# Pairing a minibinder with the strand edge of a DUF4189 domain

The exposed edge of a β-sheet poses a chemical problem. Its backbone offers hydrogen bonds to almost any strand, and water can satisfy them too. A selective partner must pair with that edge while fitting the side chains around it. Here the edge belonged to a DUF4189 domain-containing protein from Oligoflexus, and the partner was an 82-residue minibinder. All structures and binding effects were computed, and none was tested at the bench.

Target sequence: MLLLMKRTCRFCLLGMLLCANQVHAAQWGVIASTYDTLREFSVVGDGTLTETLQEAIQICRKKRPGQDCFAVAAVQDGCLAWAVDRRGHYGWAQLKGSRLNTEAMATMERKAVEQCLQDPESGRCRVVKTICTDDPVL

Starting binder: MTVRATLSDDGIVEIEVDDKKLAVPLSPASTSPRYRFGISFADDDGNEETNVFIRKDGDRVTATVSVYSSDSDDPKKYIIEL

A model of the two together, with the target as the first chain:
């Protein structure tokens, strides 16, 4: 049983390795936010950056009608962290790779807070959203 | 390496880094006095990572493009007034 599964995996990898690696579609992760209240919305998509930005902004506008929405940050095939305070300051950081590297994830989240704290008038900054392009689809 | 950025009258920043072209719509931010946006992507050839930071401060819009490679500790940085 176990040996058959391993051989099947190796056979599939050997037969399809070159083709599978060449067909990888880039994925974009985008965070959008309301400008004044800093309420965040995120999208992961396999379309263009522009399409993914527009979708994130459209979700923000639908959920927060009458508020100004903007795209905050985007990453290709990676992760984003979004940190805010209660005074209108924010920061983000990105990571190439996946959520499985927990030390890199923690470092990314720390960097997002550090960017949020760069303004001398910043309050207590904290990460309020972290997304990765390899997160499960809802 | 070719790095270009332009801002259209429609509020779209078009960014070109070698053979990669990106379009960033700034239209929601055009009504705001300040706007910051960050993009991160890698090229197909390996370990080059490109970060684009777009900042709007009143009527002034700038794009800062930083290219990090495994061969150098310092990024190549391009600052473009739009």
């Amino acid at each position: 049983m176990l040996l058959l599964m391993k051989r099947t995996c190796r056979f599939c990898l050997l037969g399809m390795l070159l083709c599978a690696n060449q067909v990888h579609a880039a994925q974009w992760g985008v965070i959008a936010s309301t400008y004044d209240t800093l309420r965040e919305f995120s999208v992961v998509g396999d379309g263009t950056l522009t399409e993914t930005l527009q979708e994130a902004i459209q979700i923000c506008r639908k959920k927060r009608p009458g508020q100004d929405c903007f795209a905050v940050a985007a990453v290709q095939d990676g992760c984003l962290a979004w940190a805010v305070d209660r005074r209108g300051h924010y920061g983000w950081a990105q990571l190439k790779g996946s959520r499985l590297n927990t030390e890199a994830m923690a470092t990314m989240e720390r960097k997002a807070v550090e960017q949020c704290l760069q303004d001398p008038e910043s309050g207590r900054c904290r990460v309020v959203k972290t997304i990765c392009t390899d997160d499960p689809v809802l | 390496m070719t790095v270009r950025a332009t801002l259209s009258d429609d509020g779209i920043v078009e960014i070109e880094v070698d053979d990669k072209k990106l379009a960033v719509p700034l239209s929601p931010a055009s009504t705001s006095p300040r706007y910051r946006f960050g993009i991160s992507f890698a090229d197909d050839d390996g370990n080059e990572e490109t970060n684009v930071f777009i900042r709007k401060d009143g009527d002034r819009v700038t794009a800062t493009v930083s290219v990090y490679s495994s061969d150098s500790d310092d990024p190549k940085k391009y600052i473009i007034e739009l």

In the starting model, binder residues 37 to 41 ran alongside the target strand from Ala71 to Gln76. A script chose the edits, always applying them to the best design so far.

## 1. F41Q

The binder's Phe41 lay against the target's Trp28 and Gln76. Glutamine in its place was predicted to destabilize the complex, and the starting design was kept. No reliable pose emerged, but a flexible amide was probably a poor substitute for a nonpolar ring beside tryptophan.

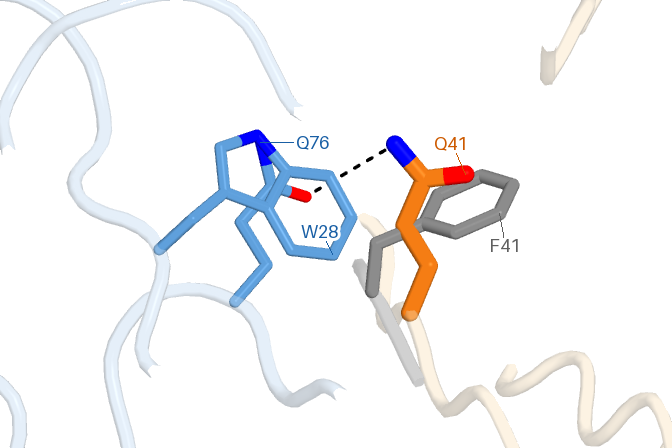
F41Q is shown near the target's Trp28 and Gln76, with the old side chain gray, the new one orange and target residues blue. Each close-up shows one of several predicted models, with close polar atoms joined by dashes; only those that persist from model to model count as bonds in the text.

## 2. A23S

The binder's Ala23 hydrogen-bonded through its backbone to the target's Thr50. Serine made essentially no difference in silico and was not adopted. The bond persisted, as might be expected for one that needs no side chain.

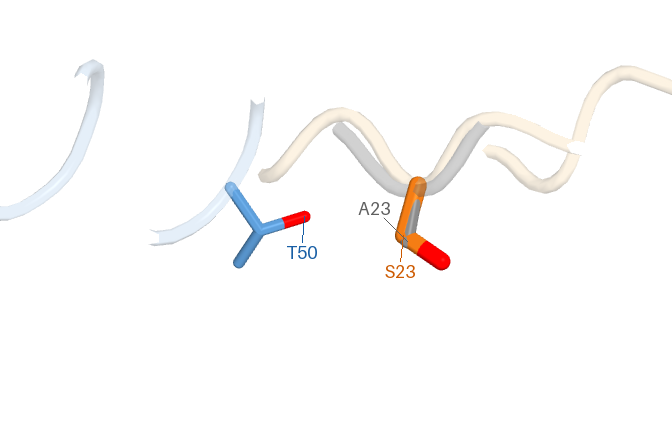
A23S appears beside the target's Thr50.

## 3. Y35L+G38I+G46Y

The binder's Tyr35 touched the target's Phe70 and hydrogen-bonded to its Ala71 backbone. Binder Gly38 paired with target Val72 and Ala74, while binder Gly46 had no lasting contact.

This candidate was predicted to bind much more weakly and was dropped. It could not be placed with confidence. Losing the tyrosine hydroxyl or crowding the paired strands with a β-branched residue might have mattered, but the edits could not be separated.

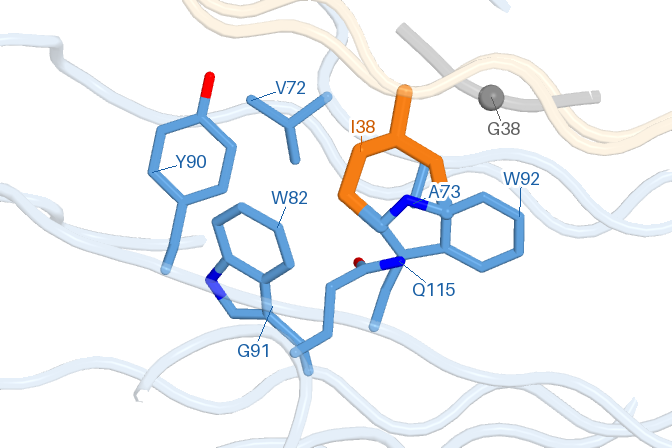
G38I is drawn among target residues including Val72, Ala73, Tyr90 and Trp92.

## 4. Y35R+F37L

Binder Tyr35 again changed, now together with Phe37, which covered the target's Leu53 and Ala71 to Ala73. The pair was computed to be about neutral, so the starting design stayed.

The arginine hydrogen-bonded to the backbone of the target's Tyr35 and Gly88, while the leucine kept the strand contacts but missed target Leu53. The binder's Arg36 also let go of target Tyr90. Gains and losses may have cancelled.

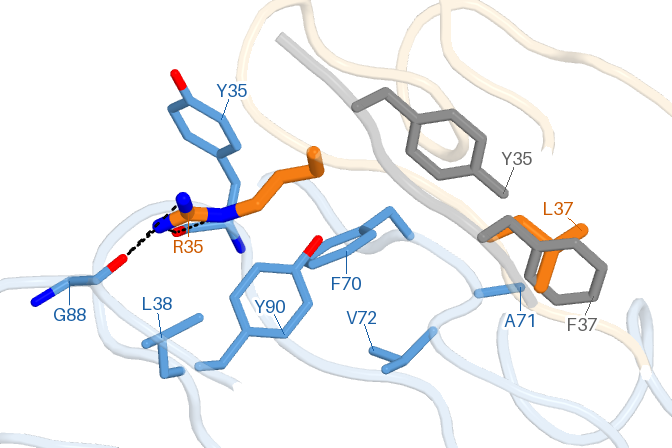
Y35R+F37L is shown with the target's Tyr35, Phe70, Ala71, Val72, Gly88 and Tyr90.

## 5. S40K

The binder's Ser40 paired backbone to backbone with the target's Ala74 and Gln76 and touched its Gln94. Lysine was predicted to stabilize the complex greatly, and this candidate became the best design so far.

The pairing survived, and the longer side chain lay across the target's Val75, Gln94, Leu95 and Lys96. Binder Arg36 also gained a hydrogen bond to target Gln115. With a target lysine so close, the benefit more likely came from added packing than from positive charge.

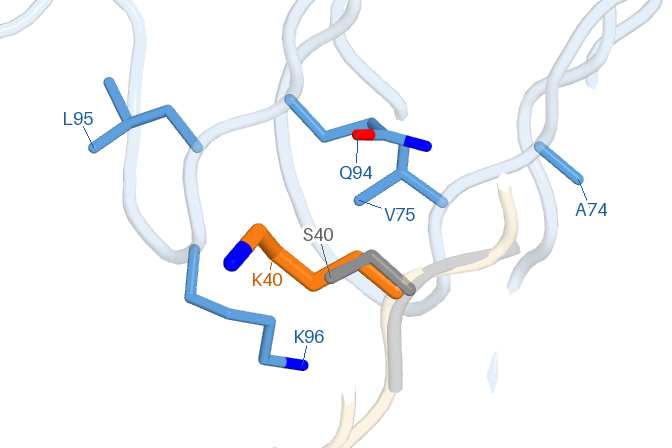
S40K is seen against the target's Ala74, Val75, Gln94, Leu95 and Lys96.

## 6. L22Y+P25T+K40E

Binder Leu22 rested on the target's Trp28 and Leu49, Pro25 on its Thr50, and Lys40 on the patch just described. Changing all three was expected to hurt badly, and the edits were discarded. The model settled on no dependable pose. A bulky, more polar residue at position 22 was one suspect, though either companion edit could have contributed.

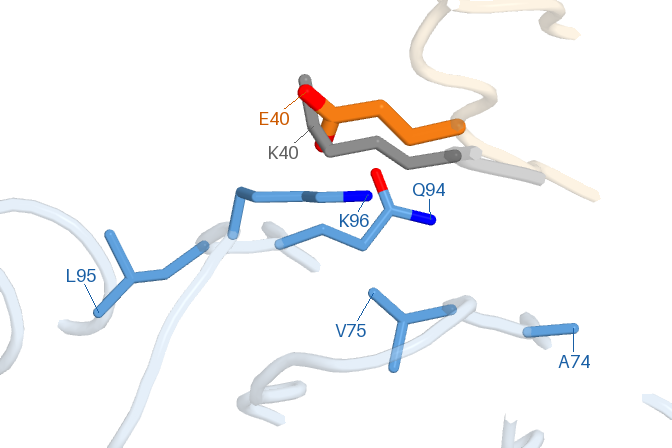
K40E is pictured near the target's Val75, Gln94, Leu95 and Lys96.

## 7. K20N+F37M

The binder's Lys20 only grazed target Gln76, whereas its Phe37 sat on target Leu53 and Ala71 to Ala73. The candidate underperformed in silico and was set aside.

The binder shifted, bringing its Asn20 onto target Leu49. The methionine kept target Leu53 and Ala71 but lost Val72 and Ala73. Thinner coverage of the strand was a plausible cause, although neither edit was tried alone.

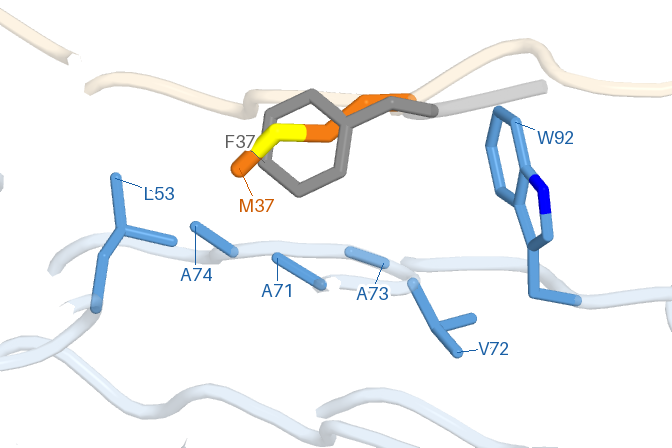
F37M is displayed with the target's Leu53, Ala71 to Ala74 and Trp92.

## 8. Y35R

The binder's Tyr35 still touched target Phe70 and bonded to the backbone of target Ala71. Arginine, introduced alone, was computed to be strongly unfavorable and was not kept.

It reached the backbone of the target's Tyr35 and Gly88, but the pose moved and both former contacts disappeared. In this setting, the new hydrogen bonds apparently did not compensate.

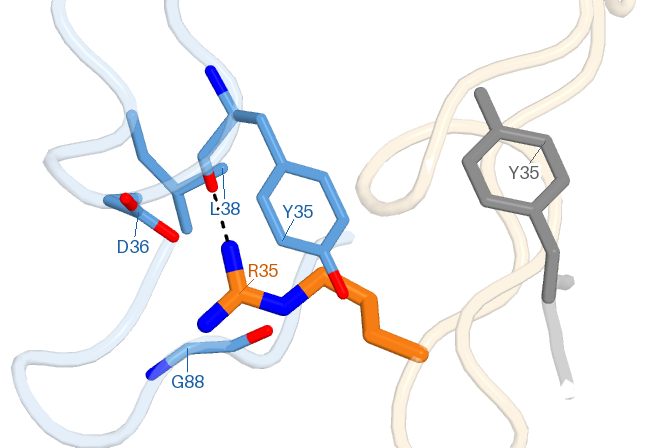
Y35R is shown near the target's Tyr35, Asp36, Leu38 and Gly88, with the old binder laid onto the new pose.

## 9. P28T+S32D+R36P

In the binder's loop, Pro28 had no regular partner, Ser32 contacted target Tyr35, and Arg36 engaged target Tyr90, Trp92 and Gln115. The edited binder was predicted to bind far more tightly and became the best design so far.

The pose changed. Binder Thr28 settled against the target's helix at Leu53, Gln54 and Ile57 and made a backbone bond with its Ala71. Unlike proline, threonine has a backbone NH to donate, which may have anchored the loop. Binder Pro36 made little contact, and binder Asp32 sat near the like charge of target Asp36. Position 28 thus offered the most appealing explanation, but it was never isolated.

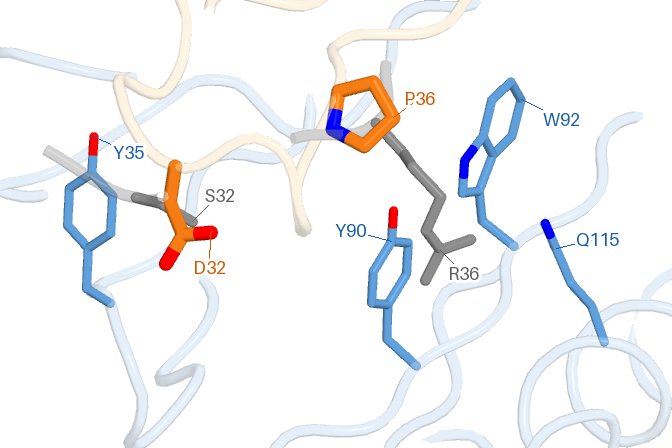
S32D+R36P is drawn with the target's Tyr35, Tyr90, Trp92 and Gln115.

## 10. L22F+R34Y+D44S

Binder Leu22 touched the target's Trp28 and Leu49, while binder Arg34 and Asp44 formed salt bridges with target Asp36 and Lys96, respectively. These edits were predicted to destabilize the complex severely and went no further.

Both salt bridges vanished. The phenylalanine retained target Leu49 but lost Trp28, and the tyrosine lay against target Gln118. Lost charge pairing, poorer nonpolar fit or both could have been responsible.

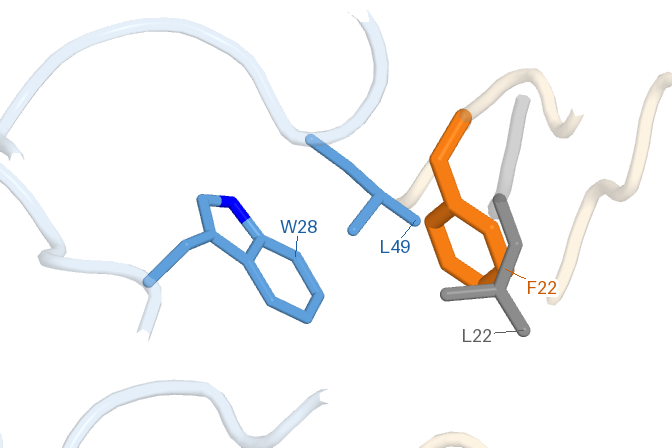
L22F appears next to the target's Trp28 and Leu49.

## 11. Y35R+K40H

By now the binder's Tyr35 touched the target's Tyr35, Leu38, Phe70 and Tyr90 and bonded to its Gly88 backbone. Binder Lys40 lay on target Trp92 and Gln94, no longer paired with the edge strand. This candidate outperformed in silico and took over as the best design so far.

The histidine restored pairing with target Ala74 and Gln76, touched Val75 and hydrogen-bonded to Gln94. Binder Ile39 regained target Leu49, and binder Phe41 regained target Trp28 and Gln76. The arginine bonded to the backbone of target Tyr35 and Gly88 while lying on Phe70 and Tyr90. Reseating the strand may have driven the gain, but the credit could not be divided. Y35R had now appeared in neutral, unfavorable and favorable candidates, so its value seemed to depend on its surroundings.

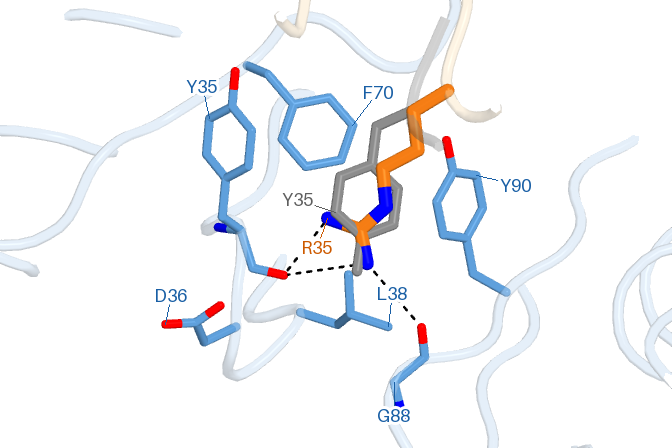
Y35R is seen among the target's Tyr35, Asp36, Leu38, Phe70, Gly88 and Tyr90.

## 12. E48D+S70P

Neither Glu48 nor Ser70 of the binder made persistent contact with the target. Predicted binding hardly moved, and the edits were left out. Both replacements also stayed clear of the interface, which probably explained the indifference.

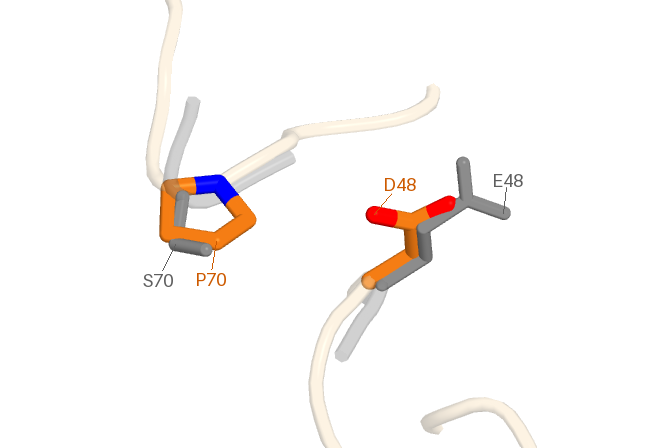
E48D+S70P is shown with no target residue near enough to draw.

## 13. F37W

The binder's Phe37 now spanned target Leu53 and Ala71 to Ala74. Tryptophan was expected to hurt considerably, so phenylalanine stayed.

Despite its size, the new ring lost target Ala73 and Ala74, and binder Phe41 came away from target Trp28. The space between helix and strand was probably too tight for an indole.

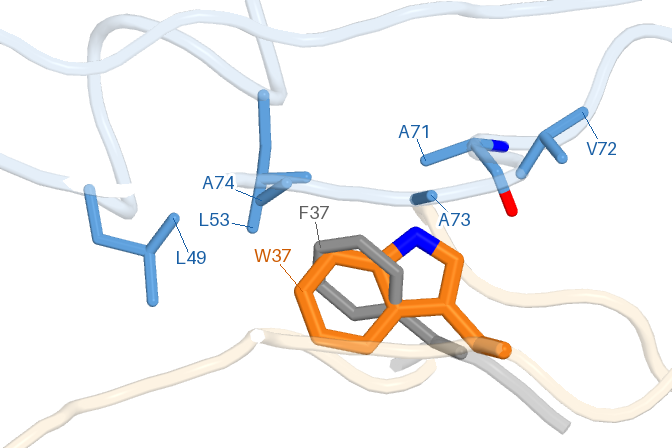
F37W is pictured with the target's Leu49, Leu53 and Ala71 to Ala74.

## 14. K20L+F41M

Binder Lys20 hydrogen-bonded to target Gln76, and binder Phe41 lay against that residue and Trp28. The candidate was predicted to bind more weakly and was passed over.

The leucine made no lasting contact, and binder Asn51 lost its bond to target Gln94. The methionine kept the ring's partners, though perhaps with a poorer fit. The lost hydrogen bonds were an equally reasonable explanation.

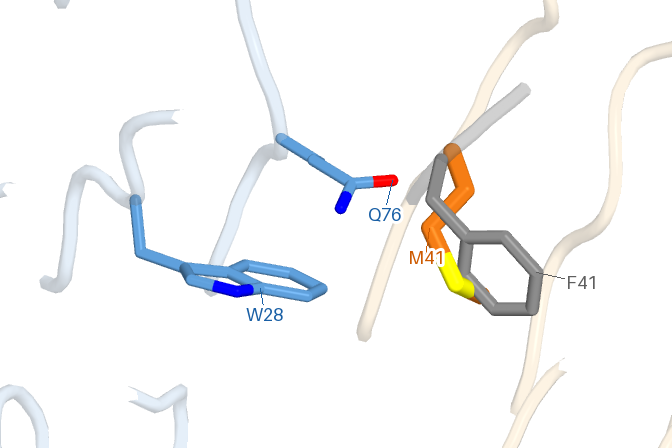
F41M is drawn beside the target's Trp28 and Gln76.

## 15. F37L+I80F

Binder Phe37 bridged the target's helix and edge strand, while binder Ile80 had no steady partner. The computed effect was negligible, and neither edit was retained.

Phe80 of the binder stayed out of contact. The leucine held target Leu53, Ala71 and Ala73, and binder Val24 joined it on Leu53, suggesting that a smaller nonpolar residue could serve here.

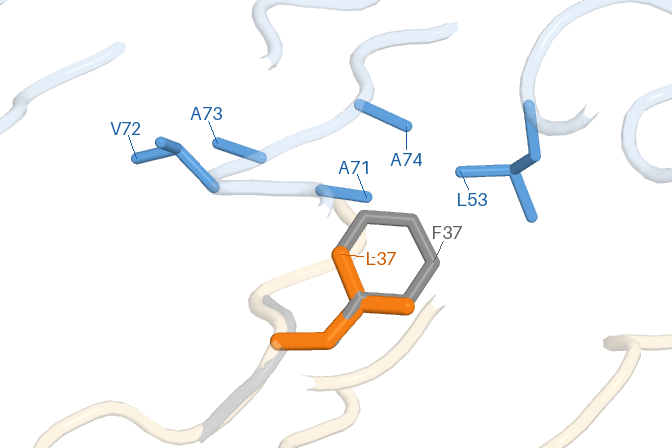
F37L is displayed against the target's Leu53 and Ala71 to Ala74.

## 16. D19A

Asp19, in a binder loop, made no consistent contact with the target. Alanine performed about equally in silico and was not carried forward. It found no partner either, so this charge seemed to matter little.

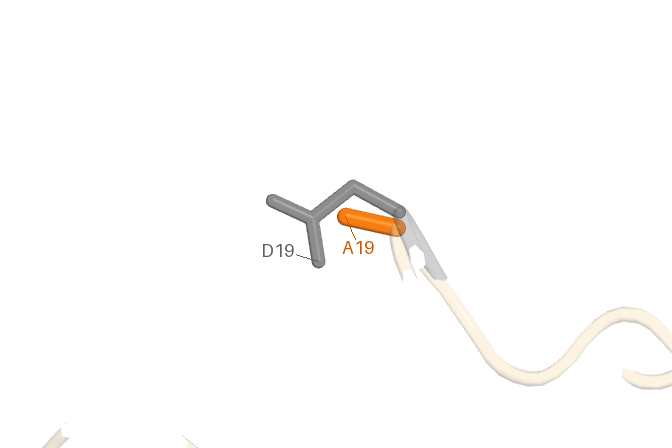
D19A is shown without target residues, since none lies close enough.

## 17. F37L+G38F

Binder Phe37 covered target Leu53 and the edge strand, and binder Gly38 paired with target Val72 and Ala74. Together the edits were expected neither to help nor to hurt, leaving the best design so far in place.

The new phenylalanine preserved the pairing and reached target Ala73, Trp92 and Gln94, so glycine was not essential in this model. The leucine touched only target Leu53 and Ala71, and binder Asn51 lost its bond to target Gln94, perhaps offsetting the extra packing.

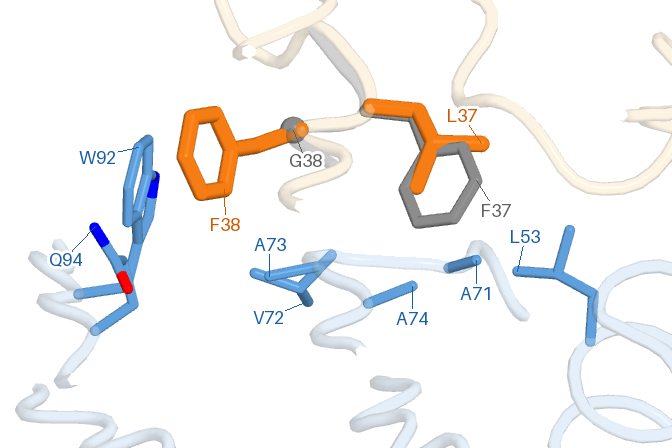
F37L+G38F appears with the target's Leu53, Ala71 to Ala74, Trp92 and Gln94.

## 18. L22D+F37H

Binder Leu22 sat on the target's Trp28 and Leu49, and binder Phe37 on its Leu53 and Ala71 to Ala74. The pair of edits was computed to be highly unfavorable and was rejected. No trustworthy pose was found. Both put polar groups on nonpolar surface, where shedding water was probably costly.

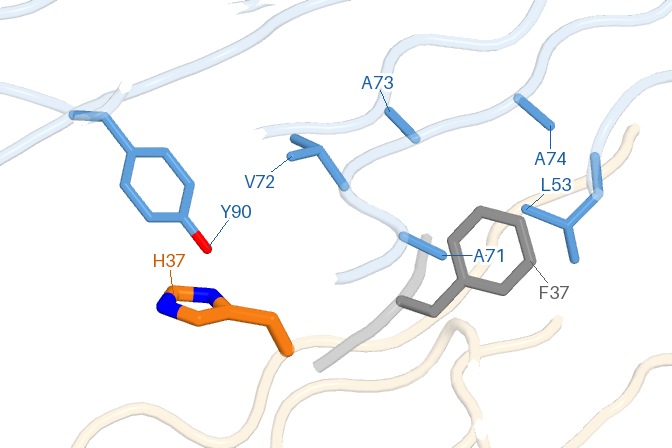
F37H is shown near the target's Leu53, Ala71 to Ala74 and Tyr90, with the variant laid onto the earlier design's pose.

## The resulting design

The best design overall was candidate 11, carrying P28T+S32D+Y35R+R36P+S40H relative to the start. It was predicted to bind far more tightly than the starting binder, and its interface was modelled with confidence.

Final binder: MTVRATLSDDGIVEIEVDDKKLAVPLSTASTDPRRPFGIHFADDDGNEETNVFIRKDGDRVTATVSVYSSDSDDPKKYIIEL

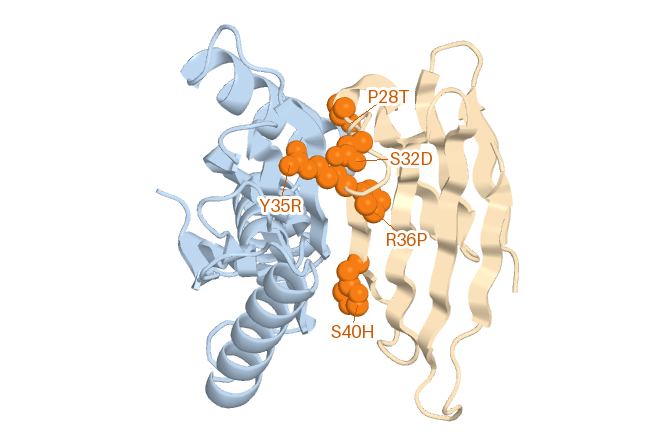
The whole final complex is shown with the target pale blue, the binder pale orange and side chains that differ from the start as orange spheres.

## What this target wants from a binder

The predictions favored a strand paired through binder positions 38 and 40 with the target's Val72, Ala74 and Gln76, supported by nonpolar side chains. Leu22, Ile39 and Phe41 of the binder covered the patch around target Trp28 and Leu49, and every candidate that replaced Leu22 or Phe41 fared worse, though usually with other edits present. Binder position 37 suited phenylalanine and appeared to tolerate leucine.

At binder position 40, the models preferred a side chain reaching target Val75 and Gln94, such as lysine or, in the later setting, histidine. They also favored a loop with Thr28 against the target's helix and Ala71 backbone, although that edit came in a group. Arginine at binder position 35 suited the target's backbone at Tyr35 and Gly88 only in some settings.

The predictions argued against tryptophan at binder position 37 and against polar groups on the nonpolar patches. More tentatively, they discouraged removing the binder's polar links to target Gln76, Asp36 and Lys96. Edits confined to positions away from the interface offered no predicted gain.